Substitutions in a nanobody against a Deinococcus DsrE/DsrF-like protein

The nanobody covered a patch of helices and adjoining loops on a DsrE/DsrF-like family protein from Deinococcus. On this surface, nonpolar alanine, valine and leucine side chains lay among aspartates, a glutamate and arginines.

The target sequence was: MPSLKIAVVIFEDIKRDSGRVYRALITAEELIEAGEDVTVVFDGSGTESLAAVLDPDSRLHTLFERIRPHVRGACKHCARSHRVADVTEAAGIALLSEYKQHASLPALVREGYTVLTF

The starting nanobody was: QVQLQESGGGLVQAGGSLRLSCTVSGRTSSNAIMGWFRQAAGKGREFVAAMFSKTGTTYHTDSVKGRFTISKDSAKNTMYLQMNSLKPEDTAVYYCAHLDLSSSRLSGDGRANWGQGTQVTVSS

Here is the predicted structure of the unmutated complex.
Amino acid sequence: MPSLKIAVVIFEDIKRDSGRVYRALITAEELIEAGEDVTVVFDGSGTESLAAVLDPDSRLHTLFERIRPHVRGACKHCARSHRVADVTEAAGIALLSEYKQHASLPALVREGYTVLTF
Amino acid sequence: QVQLQESGGGLVQAGGSLRLSCTVSGRTSSNAIMGWFRQAAGKGREFVAAMFSKTGTTYHTDSVKGRFTISKDSAKNTMYLQMNSLKPEDTAVYYCAHLDLSSSRLSGDGRANWGQGTQVTVSS
């Protein structure tokens, strides 16, 4: 059967709704385990969620590390405005600036991804 | 506060090697990233390599994979960047950084502390 192409885009702030961030990560994990083509983007307030889950003491850290190889990056403008750009880069996670300093969601669609937003 | 001091920079011919050192003092966090960044003249600062203090996991930007290795000596509170097969495009000021990963609740923002930098110049 043909592989799905899924982009999981995480907007949710873990401080506001950690359950929604969890649902995004476990959805990515399910698709990865199924052998699908998965890419993950942190955008908006989700850039703060990325910084939070990088902490080994985060309850979501282990789950994040399992899906980390599929992380495409984080929106550059958003990471800067949320003051997490340095930690994002230091973790080896790309800062995406494809459109006016932002990650480009239309580019994901053009690459053939179905976009799920959280 | 965390204090960082880089050393080991210098002039080297293409194909050569250098080892940079970053001595860390002050109040460090086990939940931190220790990293190397570089800034070439007229360009922005870019990521080179990082090590997660708690797990020892390392990451390298693609252009240095296989050539640069980050490591640490915990007894000396020193982080190293071994740079092999150096190229002219590696010429830059190299900065050591300590980035606190603690939850954003109190210290809040993944706060970075930077060293003063050490110059690496690779001649052809």

Numbering ran sequentially along each chain rather than by an antibody scheme. All structures and outcomes were predicted by computer, and none was checked by experiment. Each mutant was built on the best design up to that point, called the template.

1. In M34->D/L99->F, the old CDR3 leucine had rested against target D86 and V87, while M34 in CDR1 had no stable contact. Next to the starting template, this mutant was predicted to bind far better, and it became the template. F99 kept both contacts and reached target A90, while D34 stayed unengaged. Binder N31 also met target P56, and binder D109 gained a backbone hydrogen bond with target R83. The ring probably covered the nonpolar patch more fully, although neither substitution was tried alone.

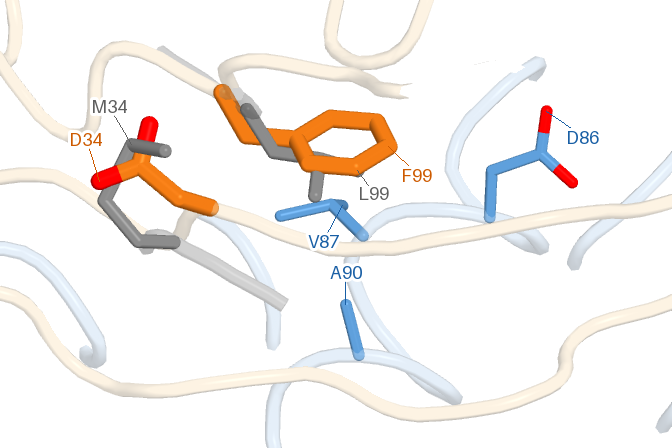
L99->F/M34->D is shown with target D86, V87 and A90, with old side chains gray, new ones orange and target residues blue. The close-ups each come from a single predicted structure, whose polar contacts are dashed; the text counts only contacts that most of the models share.

2. A32->S/S104->A/S107->G/R111->W changed four residues that lacked stable target contacts. The modelled complex held together more tightly than the template's, and all four substitutions were carried forward. W111 lay against target R83, V84 and V87, G107 grazed target K15, and S32 and A104 made no lasting contact. Burying the valines under an indole ring may have outweighed the loss of contacts from binder S103 to target D55 and from binder D109 to target R83.

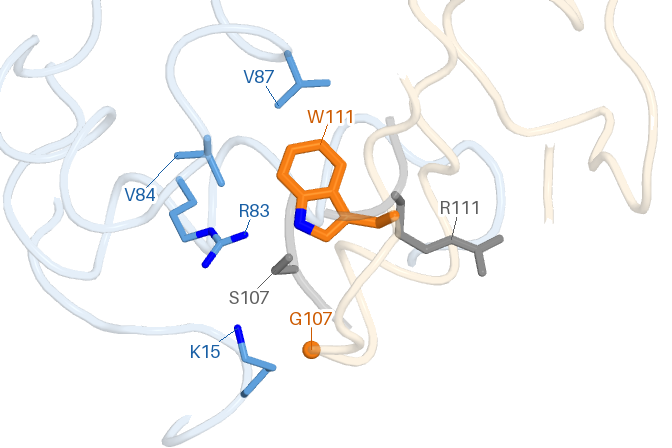
R111->W/S107->G is shown with target K15, R83, V84 and V87.

3. Y59->N/F99->D/R105->T/W111->F altered four interface residues. Y59 had hydrogen-bonded to target R68, R105 had formed a salt bridge with target D55, and F99 and W111 had shared target V87. On this prediction, the set would make binding far weaker, and it was discarded. No reliable binding pose emerged. Plausible costs included placing a carboxylate beside target D86 and removing the charge that paired with D55.

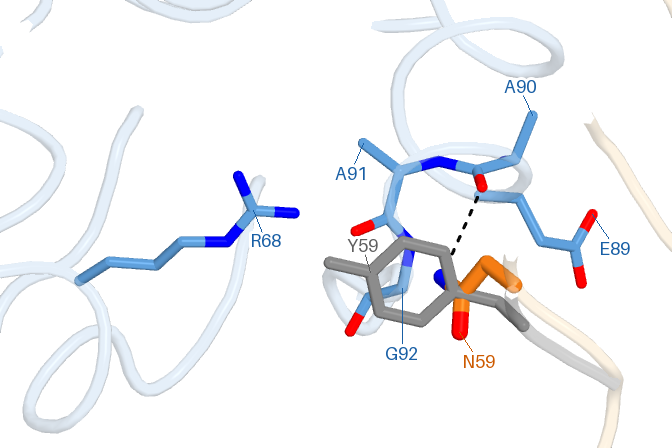
Y59->N is shown with target R68, A91 and G92.

4. A50->Q/W111->M replaced a CDR2 alanine that touched target A90 and the tryptophan over target R83, V84 and V87. Compared with the template, the mutant was expected to bind far worse and was not kept. Its placement was uncertain. Glutamine may have been too large for the alanine's space, and flexible methionine may have been a poor replacement for a broad ring.

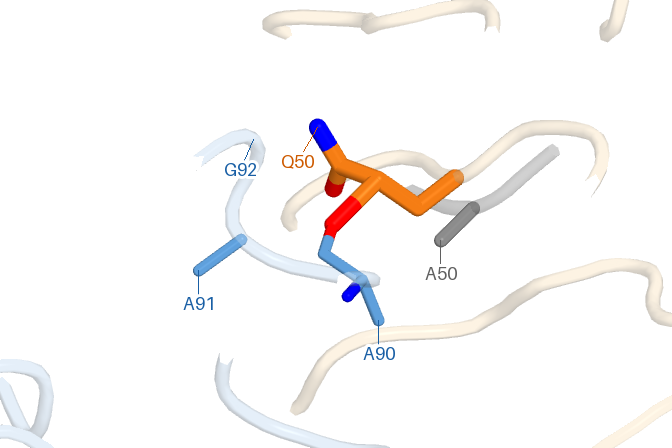
A50->Q is shown with target A90, A91 and G92.

5. A50->F/S102->H again changed the alanine facing target A90, along with a serine that brushed target D55. The computed association was much looser than that of the template, which stayed in place. No dependable structure was obtained, but crowding at position 50 was again a possible cause.

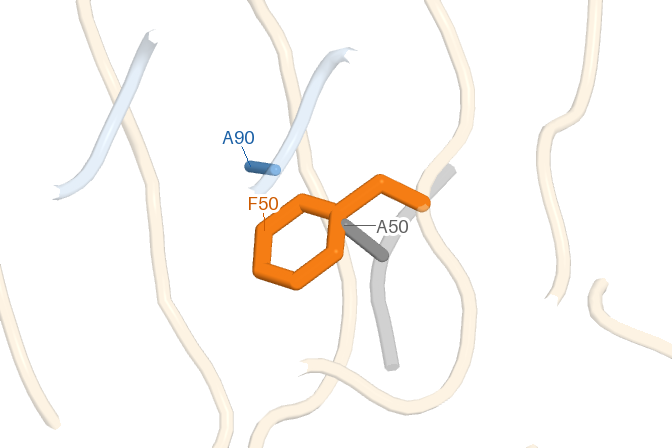
A50->F is shown with target A90.

6. In A50->V/F99->Y/L101->H/G107->E, the alanine had touched target A90, the phenylalanine D86 and V87, the leucine L54 and D55, and the glycine, faintly, K15. These substitutions were predicted to weaken binding greatly and were dropped. The pose was unresolved, so no single cause could be assigned. Added bulk at 50 and polar groups at 99 and 101 could all have disturbed nonpolar packing.

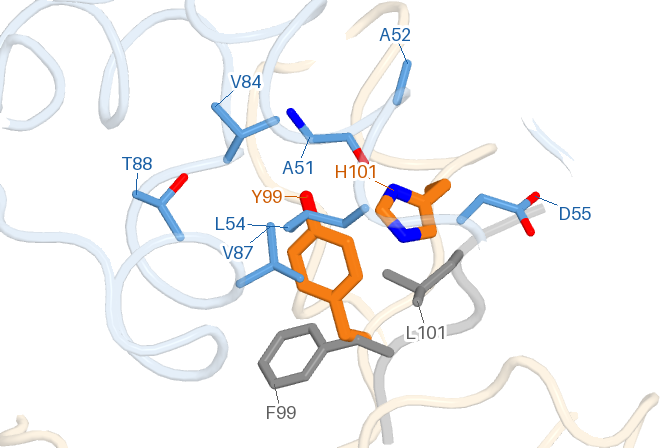
L101->H/F99->Y is overlaid on the template's pose, with target L54, D55 and V87.

7. T58->A/F99->L/G108->I/A112->L restored leucine opposite target D86 and V87 and changed three residues with no stable contacts. Relative to the template, the mutant bound far worse in the model and was rejected. It could not be placed with confidence. A cost for losing the ring fitted the first mutant's result, though replacing G108 might also have restricted the CDR3 backbone.

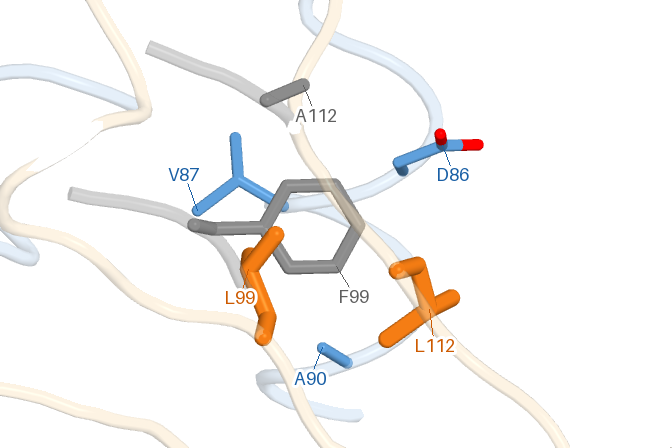
F99->L/A112->L is shown with target D86, V87 and A90.

8. N31->Y/F99->Y replaced a CDR1 asparagine that hydrogen-bonded to target D55 and D57, and added a hydroxyl to the ring on target D86 and V87. The predicted complex was far less tight, so the template was retained. No convincing pose was found. Y31 probably could not reproduce the short amide's hydrogen bonds, and burying the Y99 hydroxyl may have been costly.

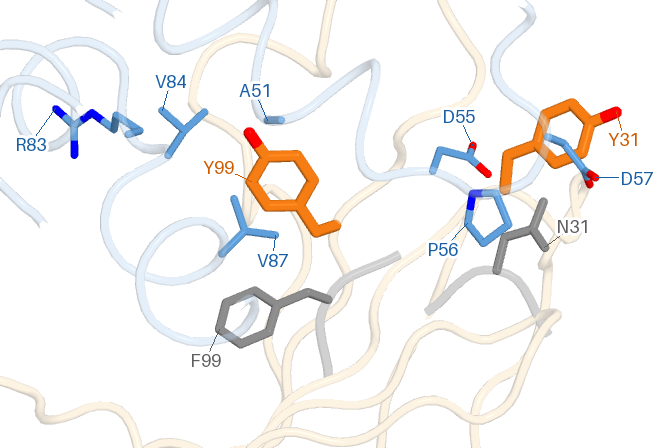
F99->Y/N31->Y is shown with target D55, P56, D57 and V87.

9. In Y59->W/G107->W, the tyrosine had hydrogen-bonded to target R68 and lain against A91 and G92, while the glycine had skimmed target K15. By the calculation, this pair would make binding much weaker, and it was set aside. W59 kept the packing but lost the hydrogen bond, and binder N31 lost its bond to target D55. W107 reached target K15 and E48, and binder D109 formed a salt bridge with target R83, but these gains apparently did not compensate.

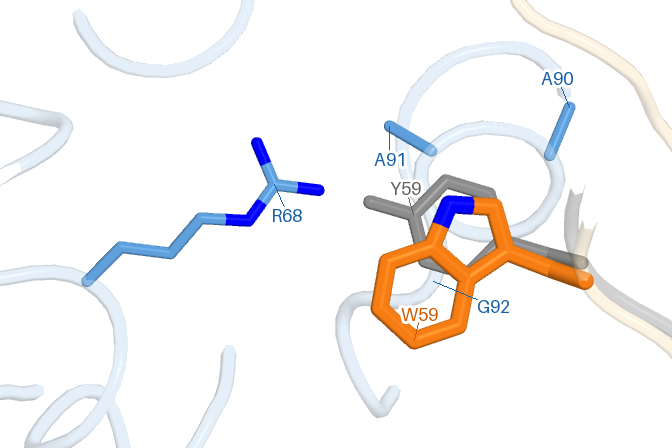
Y59->W is shown with target R68, A90, A91 and G92.

10. S32->A/F99->I/A104->S/W111->Y reverted two noncontacting residues and exchanged the rings that together covered target R83, V84, D86 and V87. Next to the template, the mutant was predicted to bind worse and was not adopted. I99 touched only target V87, and Y111 only target V84. The smaller side chains seemed to cover this stretch less completely.

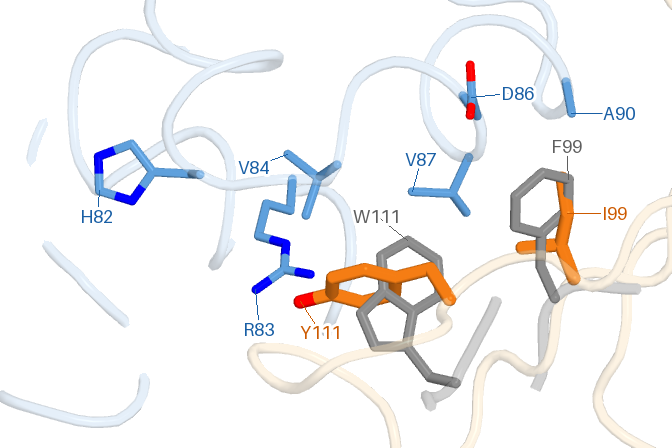
W111->Y/F99->I is shown with target R83, V84, D86 and V87.

11. A50->W/F52->Y enlarged the CDR2 residues that met target A90 and A91, respectively. The modelled association was far weaker than the template's, and the pair was discarded. No trustworthy pose resulted. As with the other larger residues at 50, crowding was a likely explanation, though Y52 could have contributed.

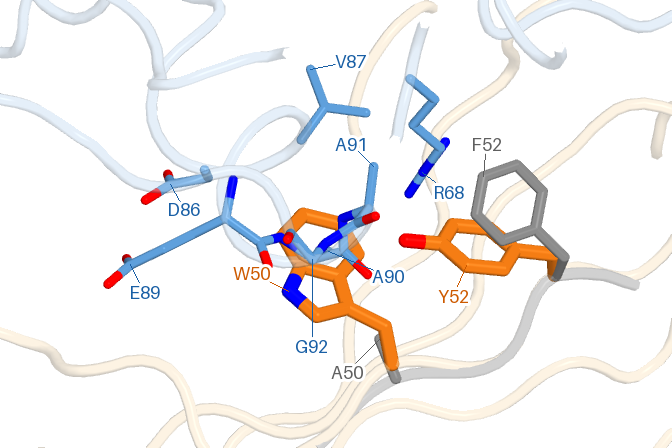
F52->Y/A50->W is overlaid on the template's pose, with target E89, A90 and A91.

12. F52->S/F99->V removed one ring from target A91 and another from target D86 and V87. On this prediction, binding would become far weaker, so the template stood. The nanobody shifted, leaving S52 just grazing target P56 and V99 touching only target V87. Despite new contacts, including a salt bridge from binder K54 to target D57, binder N31 lost target P56 and D57, and binder W111 lost target V84. Valine may have been too small to hold the original arrangement.

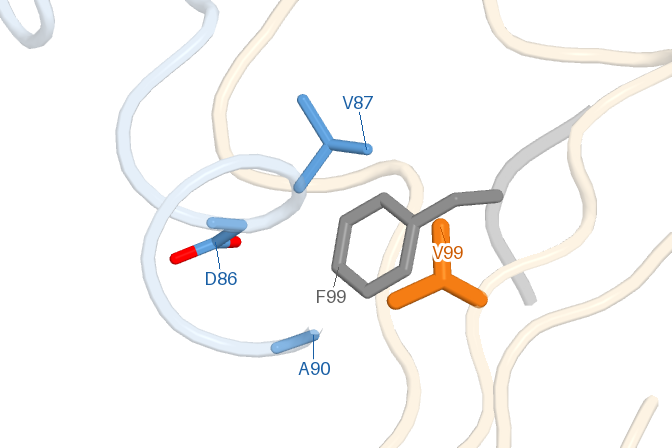
F99->V is shown with target D86, V87 and A90.

13. N31->S/F52->G/L101->F/R105->K changed the ring on target A91 and three residues gathered around target D55. Against the template, the mutant was computed to bind far worse and was dropped. S31 touched target P56 but made neither aspartate hydrogen bond, and G52 had no stable contact. K105 kept the salt bridge but lost arginine's packing against target A52, D55 and S58. F101 added target V87, yet this and gains elsewhere probably could not offset the reduced hold on the acidic loop.

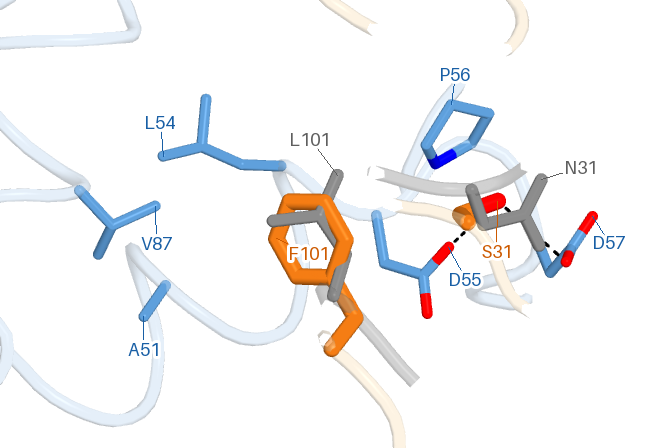
L101->F/N31->S is shown with target L54, D55, P56, D57 and V87.

14. N31->Y/F99->I replaced the amide bonded to target D55 and D57 and the ring against target D86 and V87. The complex was expected to be much less tight, and the template remained. The pose was uncertain, but the result agreed with earlier mutants that had given up either side chain.

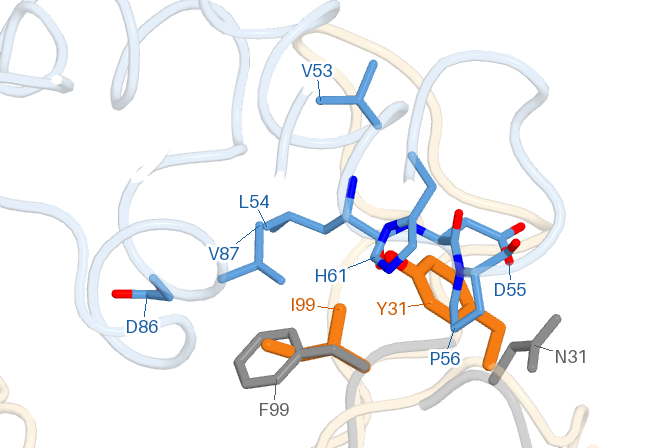
N31->Y/F99->I is overlaid on the template's pose, with target D55, P56, D86 and V87.

15. F52->D/G110->S replaced the ring on target A91 and a glycine without stable contacts. According to the prediction, the pair would make binding stronger, and it was kept. Neither new residue steadily touched the target, but binder S102 gained a hydrogen bond to target D55. Direct contacts at the substituted positions did not explain the gain, which may have come from a small loop adjustment.

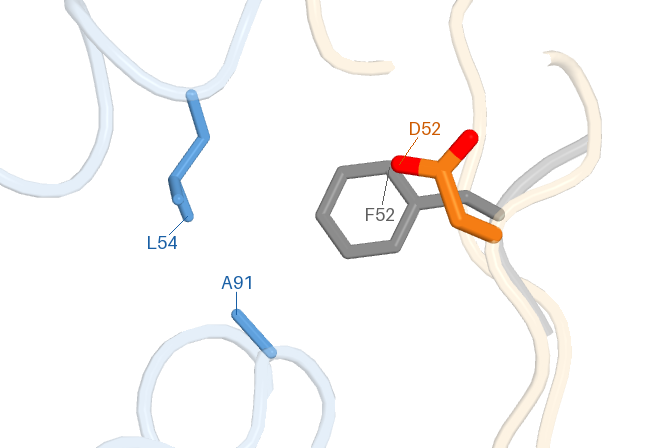
F52->D is shown with target L54 and A91.

This last mutant was the best overall and was predicted to bind far better than the starting nanobody. It carried A32->S/M34->D/F52->D/L99->F/S104->A/S107->G/G110->S/R111->W.

Its sequence was: QVQLQESGGGLVQAGGSLRLSCTVSGRTSSNSIDGWFRQAAGKGREFVAAMDSKTGTTYHTDSVKGRFTISKDSAKNTMYLQMNSLKPEDTAVYYCAHFDLSSARLGGDSWANWGQGTQVTVSS

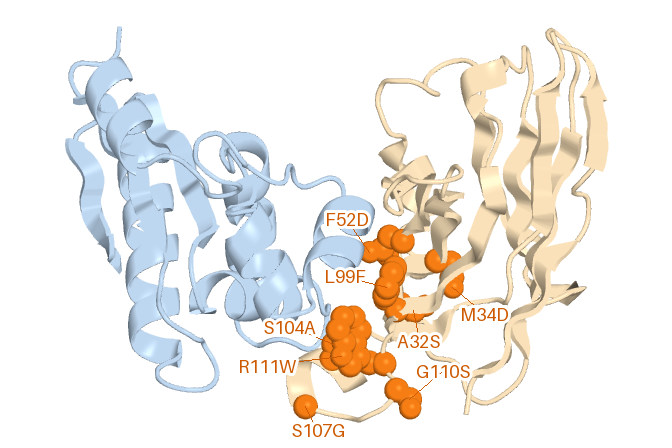
The final complex is shown with the target pale blue, the binder pale orange and side chains that differ from the start as orange spheres.

Overall, the predictions favored broad aromatic side chains, binder F99 and W111, over target V87, and a small residue, binder A50, against target A90. At the target's acidic D55 to D57 loop, they favored hydrogen bonds from binder N31 and S102, charge and packing from R105, and nonpolar contact from L101. Binder Y59 supplied a hydrogen bond to target R68, while the unchanged binder residues I33, F37, R45, F47 and W114 lined the target helix from D86 to A91.

The predictions disfavored mutants that enlarged binder position 50, replaced F99 even with tyrosine, shrank W111, or gave up the hydrogen bonds of N31 or Y59. A ring at binder position 52 appeared dispensable. Because substitutions always came in groups, each of these preferences remained an inference.